# Fitting a two-helix minibinder to a fungal target

We begin with a 63-residue minibinder that lays two helices against a largely helical surface of its target, Altered inheritance of mitochondria protein 19 from Mortierellaceae.

Target sequence: MATTSASALEYQRSTLYRLAASPYPEWSLSALCAASIPAAARLSPAMPHFGIVMGFSAIWAGSGYMKYVGDAENGSGTTTAWCLTYLFLNLRRTIRQPKPMPSLLVAGVFSNLVISGRKTLEVEFGI

Starting design: QHHFVAFTLHVQGAPVRRLRRERERRRRRRPPPEERRREIRRLQGLEEFVRFLHELQIRILLA

The two are predicted to dock like this:
């Protein structure tokens, strides 16, 4: 099955395209973020402040809702912007103190950036 | 870094402008049916949400 790498690449593009129109990546990230609230409330030094965690969970739930109502362009843009903001605030801490939950959040953020960031680049810059 | 912040703010600013234009376009029509009024109210809510996020993002990234 390695004989047609173009077909595998096209299949991956189709999957990314479907996910970019779907709210499920954002809602999964929002749920993961919400699941981390107890760890943030215990004032773990590896976790962002619980208010930040709650805020991002609400933001990604809202951007997922935007995709749900059919506004995938604006939802993808909102998701991308706030995933970038999350990394701006929290990436260095997670790299320096790699605990399971903060690492999962960063992994989910990067996954959402691949999905929605591609859509956002297409919308804004014609790529 | 300046390019990162500028890109992030641009990405969030575009939804604000798009939702404002759509809401204004629908509001300018002749008195709408009740279903259209509910849709305009939903667009208002989305615009307020996204505008709040943009203002918050400015404070976070430029502070």
């Amino acid at each position: 099955m390695a004989t047609t790498s173009a077909s595998a690449l096209e299949y991956q593009r189709s999957t990314l395209y479907r996910l970019a129109a779907s709210p499920y990546p954002e809602w999964s990230l929002s749920a993961l973020c919400a699941a981390s609230i107890p760890a943030a409330a215990r004032l773990s030094p590896a976790m962002p402040h619980f208010g930040i965690v709650m805020g991002f969970s609400a933001i990604w739930a809202g951007s997922g809702y935007m995709k749900y109502v059919g506004d995938a362009e604006n939802g993808s843009g909102t998701t991308t912007a706030w995933c970038l903001t999350y990394l701006f605030l929290n990436l260095r801490r997670t790299i320096r103190q790699p605990k399971p939950m903060p690492s999962l959040l960063v992994a989910g953020v990067f996954s959402n950036l691949v999905i929605s960031g591609r859509k956002t680049l297409e919308v804004e810059f014609g790529i | 870094q300046h390019h990162f912040v500028a890109f992030t703010l641009h990405v969030q600013g575009a939804p604000v402008r798009r939702l404002r234009r759509e809401r204004e376009r629908r509001r300018r029509r002749r008195p709408p049916p009740e279903e259209r009024r509910r849709e305009i109210r939903r667009l208002q809510g989305l615009e307020e949400f996204v505008r709040f996020l943009h203002e918050l993002q400015i404070r976070i990234l430029l502070a």

Every structure and every verdict on binding here comes from prediction, and none has been measured.

On the binder's first helix, F4, F7, T8 and V11 cover a patch around the target's A81 and L84. Binder Q12 hydrogen-bonds to target W82, and binder R18 forms a salt bridge with target E124. The second helix runs from the target's Y65 past W82 to F88, presenting a mostly hydrophobic face interrupted by its own Q57. All mutations are in the binder, and each design is built on the best design so far.

## 1. L56Y and L61F

With L56Y and L61F, the modelled interface deteriorates sharply. Both leucines sit late in the second helix, L56 against the target's W82 and L61 against its F88. Larger, stiffer rings may fit poorly beside those aromatics, though the variant cannot be placed reliably enough to tell. We keep the starting design.

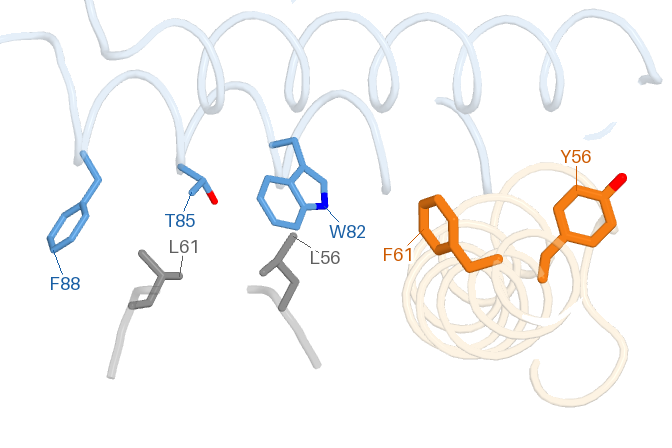
L56Y and L61F are laid onto the earlier pose near target W82, T85 and F88, with old side chains gray, new ones orange and target residues blue. In every panel, a dashed line is a polar contact in that particular model; the description keeps to bonds found in a majority of the models.

## 2. V11T and L53N

V11T with L53N comes out behind in the prediction. Originally, V11 nestles among the target's G77, T80, A81 and T120, while L53 meets its I59 and W82. The new arrangement is uncertain, but both mutations add polar groups, which are probably costly to bury without partners.

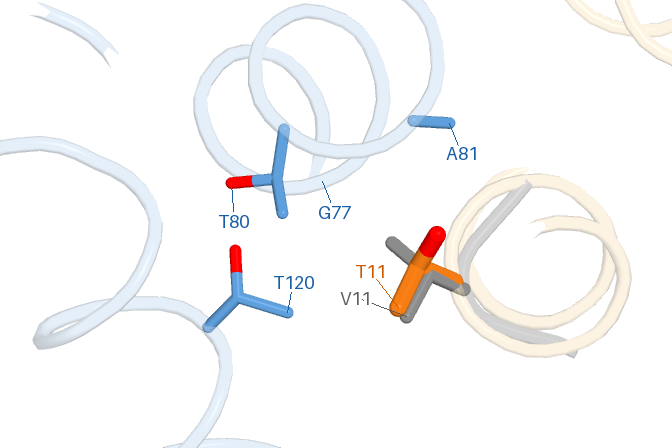
V11T is shown with target G77, T80, A81 and T120.

## 3. L46W and L53V

Pair L46W with L53V, and the modelled interface deteriorates, with no clear binding position. Tryptophan adds bulk where leucine rests on the target's Y65, and valine shortens the reach toward its I59 and W82. Either crowding or a gap could be responsible.

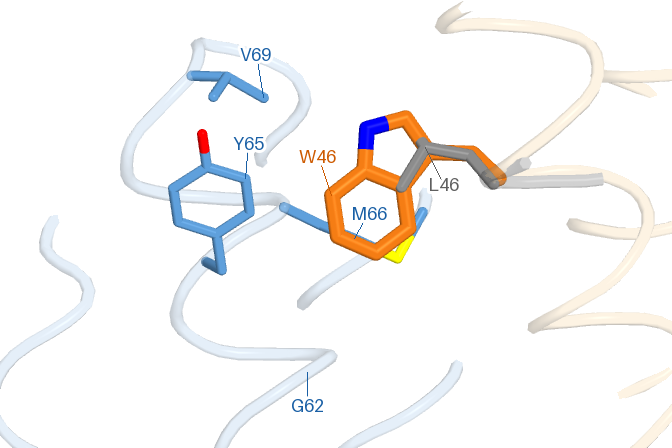
L46W appears beside target G62, Y65, M66 and V69.

## 4. T8A and L56I

The design carrying T8A and L56I falls behind the start in the prediction. Alanine offers less surface where threonine touches the target's A81 and L84, and isoleucine moves a branch point beside its W82. Shape may matter at both sites, although the new contacts are unresolved.

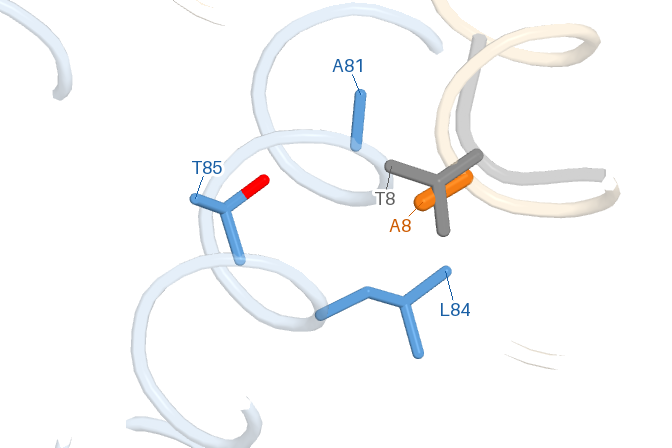
T8A is drawn with target A81, L84 and T85.

## 5. F4I and Q12T

Next come F4I and Q12T, and the modelled interface deteriorates. The F4 ring lies across the target's L84 and F88, while Q12 touches its T78 and A81 and hydrogen-bonds to W82. Shorter, branched replacements plausibly fall short of these partners, but we have no dependable structure to check.

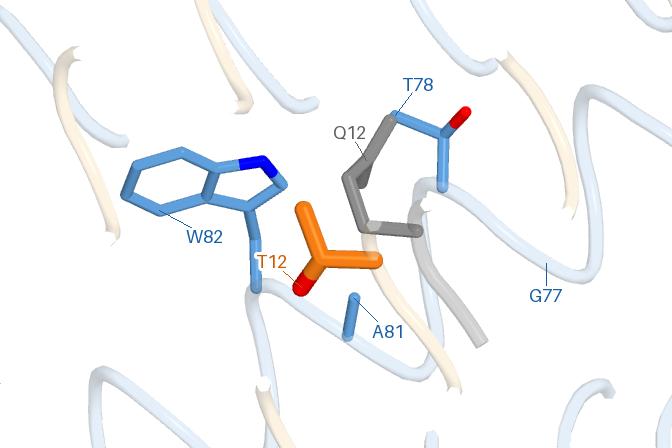
Q12T is shown among target G77, T78, A81 and W82.

## 6. F4I and I60L

F4I, now joined by I60L, also comes out behind in the prediction. I60 normally contacts the target's W82 and L89, and where leucine would settle is unclear. Two setbacks sharing F4I suggest that the ring is useful, though neither tests it alone.

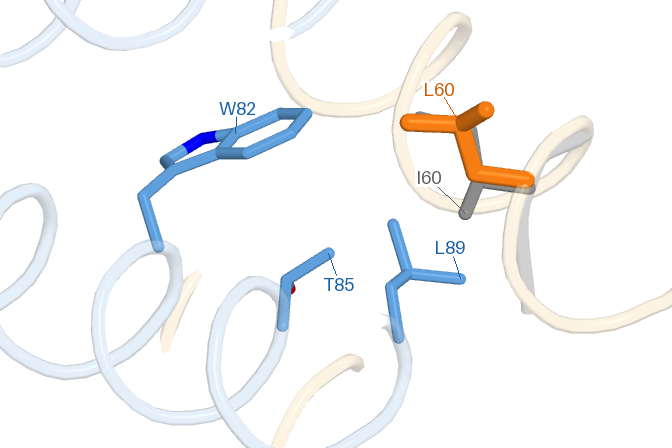
I60L appears with target W82, T85 and L89.

## 7. H10F and V11F

The modelled interface deteriorates with H10F and V11F, and the binder's placement becomes doubtful. H10 only grazes the target's E124 and F125, whereas V11 sits close against its small G77 and A81. That snug site may lack room for a phenyl ring.

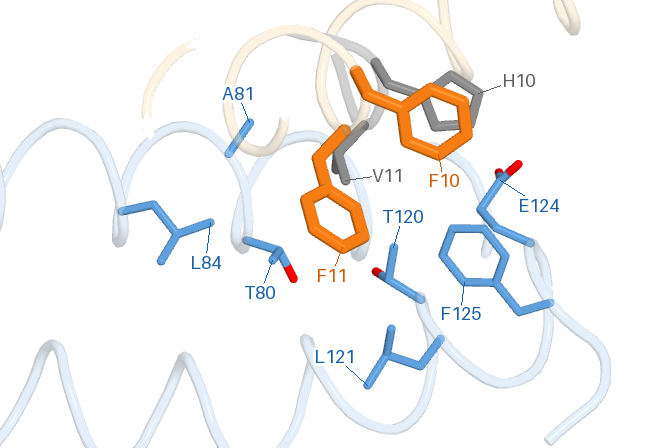
V11F and H10F are drawn with target residues including A81, T120, E124 and F125.

## 8. R18Y and Q57W

R18Y with Q57W lands far behind in the prediction. R18 supplies a hydrogen bond to the target's N74 and the salt bridge to its E124. Q57 leans on target W82 and hydrogen-bonds to T85 and the backbone of A81. No trustworthy pose emerges, perhaps because tyrosine lacks the charge and tryptophan cannot reproduce glutamine's bonding.

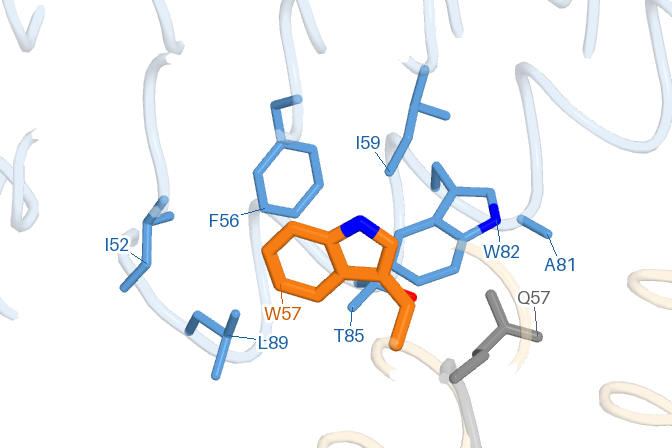
Q57W is laid onto the earlier pose among target residues including I59, A81, W82 and T85.

## 9. F7R and L46K

Introduce F7R and L46K, and the modelled interface deteriorates. Positive charges replace the ring lying against the target's L84 and F125 and the leucine against its Y65. We cannot say where they end up, but lost hydrophobic contact is a reasonable explanation.

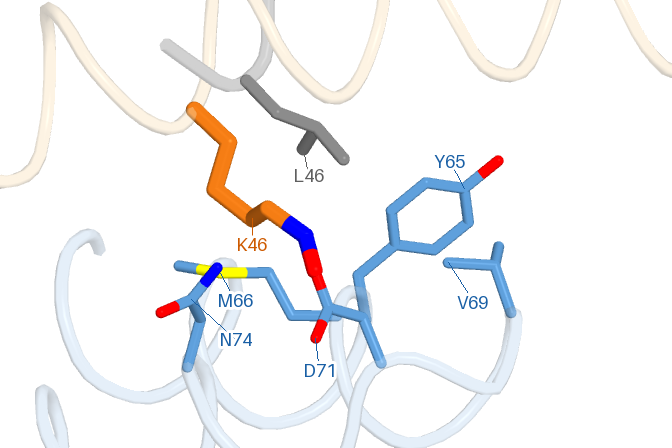
L46K is shown near target Y65, M66, V69, D71 and N74.

## 10. F7V and V50L

F7V and V50L put the design far behind in the prediction, without a settled binding position. Valine is probably too short to span the target's L84 and F125 as F7 does. Leucine, meanwhile, may crowd the spot where V50 meets target M66.

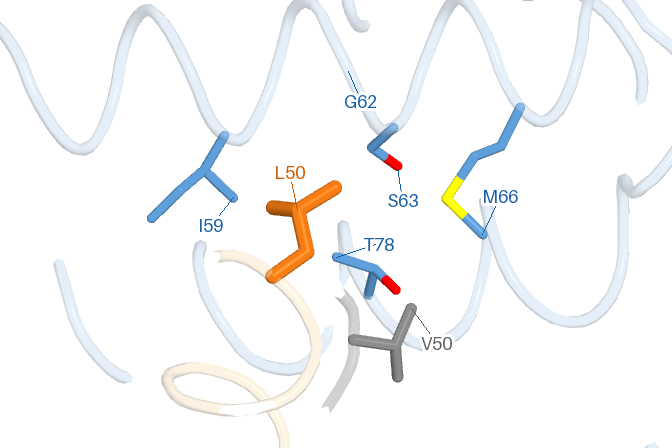
V50L appears with target I59, G62, S63, M66 and T78.

## 11. R18H and F49L

Under R18H and F49L, the modelled interface deteriorates. Histidine is shorter than arginine and mostly neutral, so it seems a poor partner for the target's E124. Leucine gives up the flat ring that covers target G62 and M66. Both readings rest on the old contacts, since the new ones are uncertain.

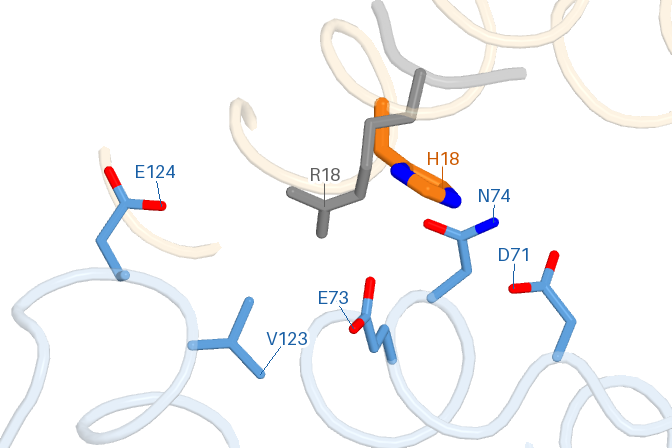
R18H is drawn beside target D71, E73, N74, V123 and E124.

## 12. E55H and Q57N

E55H together with Q57N comes out far behind in the prediction. E55 has no lasting contact with the target, while asparagine shortens the amide side chain that reaches target A81, W82 and T85. The variant has no reliable placement, and this pair alone cannot tell us which mutation is costly.

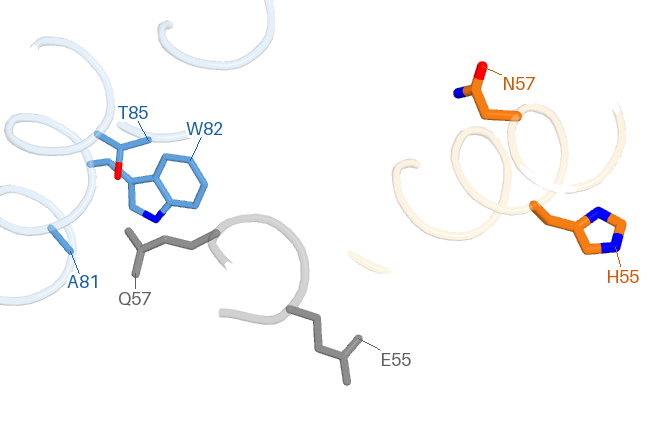
Q57N and E55H are laid onto the earlier pose, with target A81, W82 and T85.

## 13. Q12L and V50E

With Q12L and V50E, the modelled interface deteriorates and its geometry is left in doubt. Leucine cannot make Q12's hydrogen bond to the target's W82, and glutamate puts a charge where valine touches its hydrophobic M66. Either could hurt. The start remains the best design so far.

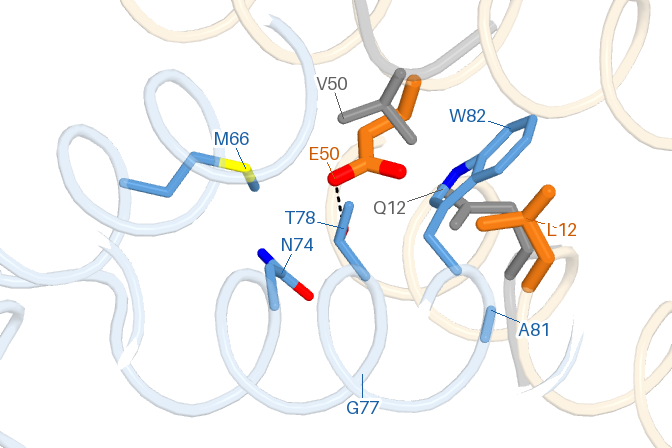
Q12L and V50E are shown with target residues including M66, T78, A81 and W82.

## 14. V50A and Q57N

With V50A and Q57N, the modelled interface improves. A50 gives up steady contact with the target's M66. N57 still touches target W82 and hydrogen-bonds to T85, but loses the bond to A81's backbone. Elsewhere, binder Q12 stops touching target T78 and A81.

These losses don't explain a gain, though smaller side chains might let the helix settle more comfortably. Since design 12 also contains Q57N, the difference points to its companions: E55H may hurt, V50A may help, or both. We carry V50A and Q57N forward.

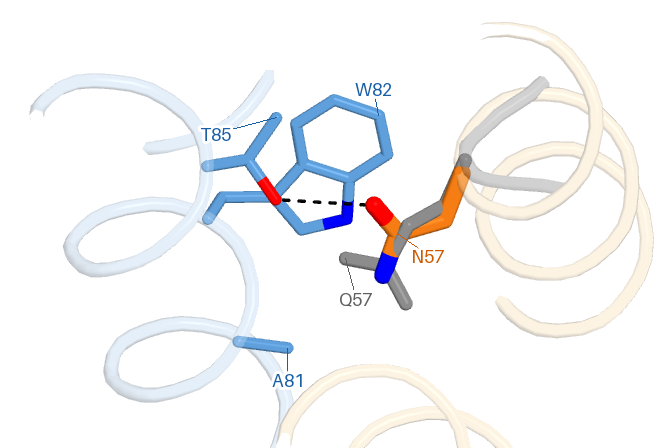
Q57N appears beside target A81, W82 and T85.

## 15. F49Y and N57T

F49Y plus N57T comes out far behind the best design so far in the prediction. Tyrosine adds a hydroxyl to the ring facing the target's G62 and M66, where it may find no partner. Threonine may be too short to keep the bond to target T85. Without a credible pose, both remain guesses, and we drop the pair.

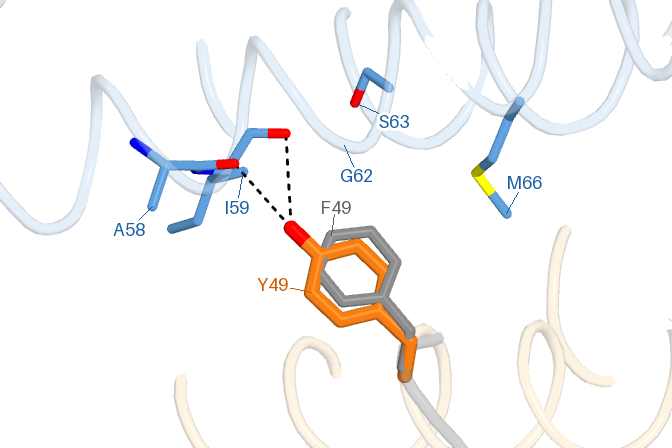
F49Y is drawn with target A58, I59, G62, S63 and M66.

## 16. R36H and R41A

R36H and R41A bring the design out ahead in the prediction. Neither second-helix position holds a steady contact with the target, before or after, so contacts offer no explanation. Trimming positive charge from this arginine-rich stretch might ease repulsion within the binder. Both mutations stay.

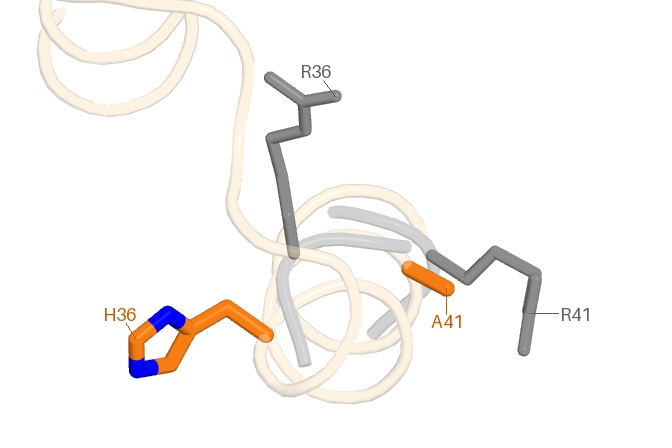
R36H and R41A are shown with no target residue close enough to draw.

## 17. P15V and P33G

Make P15V and P33G, and the modelled interface improves greatly. In the first helix, V15 keeps proline's contact with the target's N74 and adds G77, while binder V11 lets go of target T80 and A81. Position 33, in the second helix, has no steady target contact either way.

Proline lacks the backbone hydrogen that helices use for bonding, so valine may steady the first helix as well as extend its contact. Glycine may add useful flexibility. We cannot divide the credit, and both go forward.

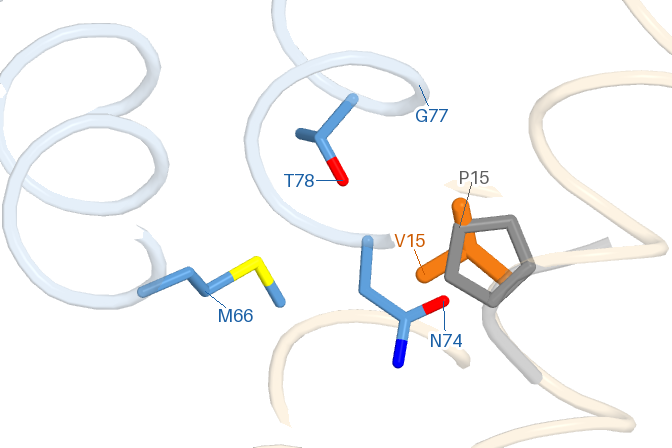
P15V appears with target M66, N74, G77 and T78.

## 18. Q1Y and H10K

Q1Y and H10K leave the design far behind in the prediction. In the best design so far, Q1, in the opening loop, rests against the target's F88, and H10 hydrogen-bonds to its E124. Y1 holds no steady contact, and K10 merely brushes target F125, making no salt bridge to E124 despite its charge. Binder L19 gains contact with target N74, but binder T8 loses target L84. The losses plausibly outweigh that gain, and we keep neither mutation.

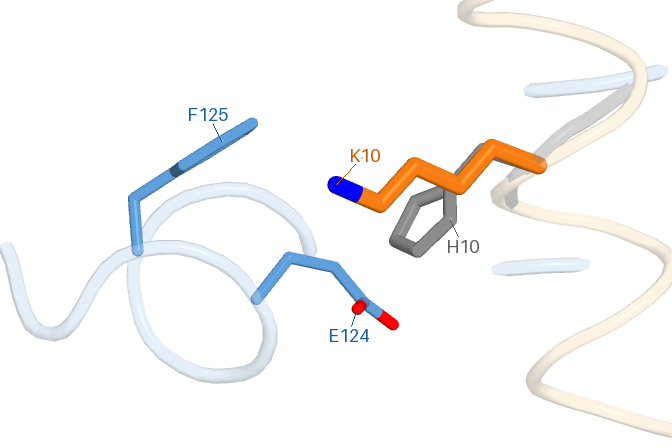
H10K is drawn beside target E124 and F125.

## What this target wants from a binder

The best overall is design 17, which carries P15V, P33G, R36H, R41A, V50A and Q57N. It comes out far ahead of the start in the prediction, with a confidently modelled interface.

Final design: QHHFVAFTLHVQGAVVRRLRRERERRRRRRPPGEEHRREIARLQGLEEFARFLHELNIRILLA

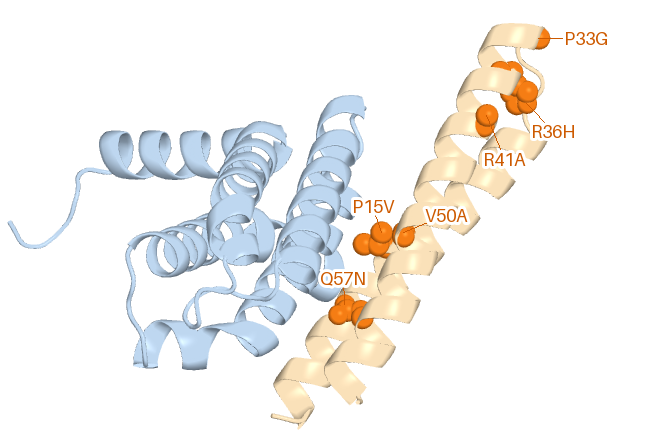
The whole final complex is shown with the target pale blue, the binder pale orange and side chains that differ from the start as orange spheres.

Because mutations arrive in pairs, lessons about single positions are inferences. On the binder's first helix, the predictions favor aromatic F4 and F7 against the target's L84, F88, L121 and F125, and compact V11 and V15 over its G77. On the second, they favor L46 and F49 against the target's G62, Y65 and M66, then aliphatic L53, L56 and I60 around its W82, with L61 on its F88.

They also favor keeping the polar links, from binder H10 to target E124, Q12 to W82, R18 to N74 and E124, and an amide at 57 to T85. A small residue at binder position 50, fewer arginines away from the interface and replacement of the prolines at 15 and 33 all accompany predicted gains.

The predictions argue against adding polar or charged groups to the hydrophobic face, enlarging its aliphatic residues into rings, shrinking its phenylalanines, or substituting side chains that cannot maintain those polar links.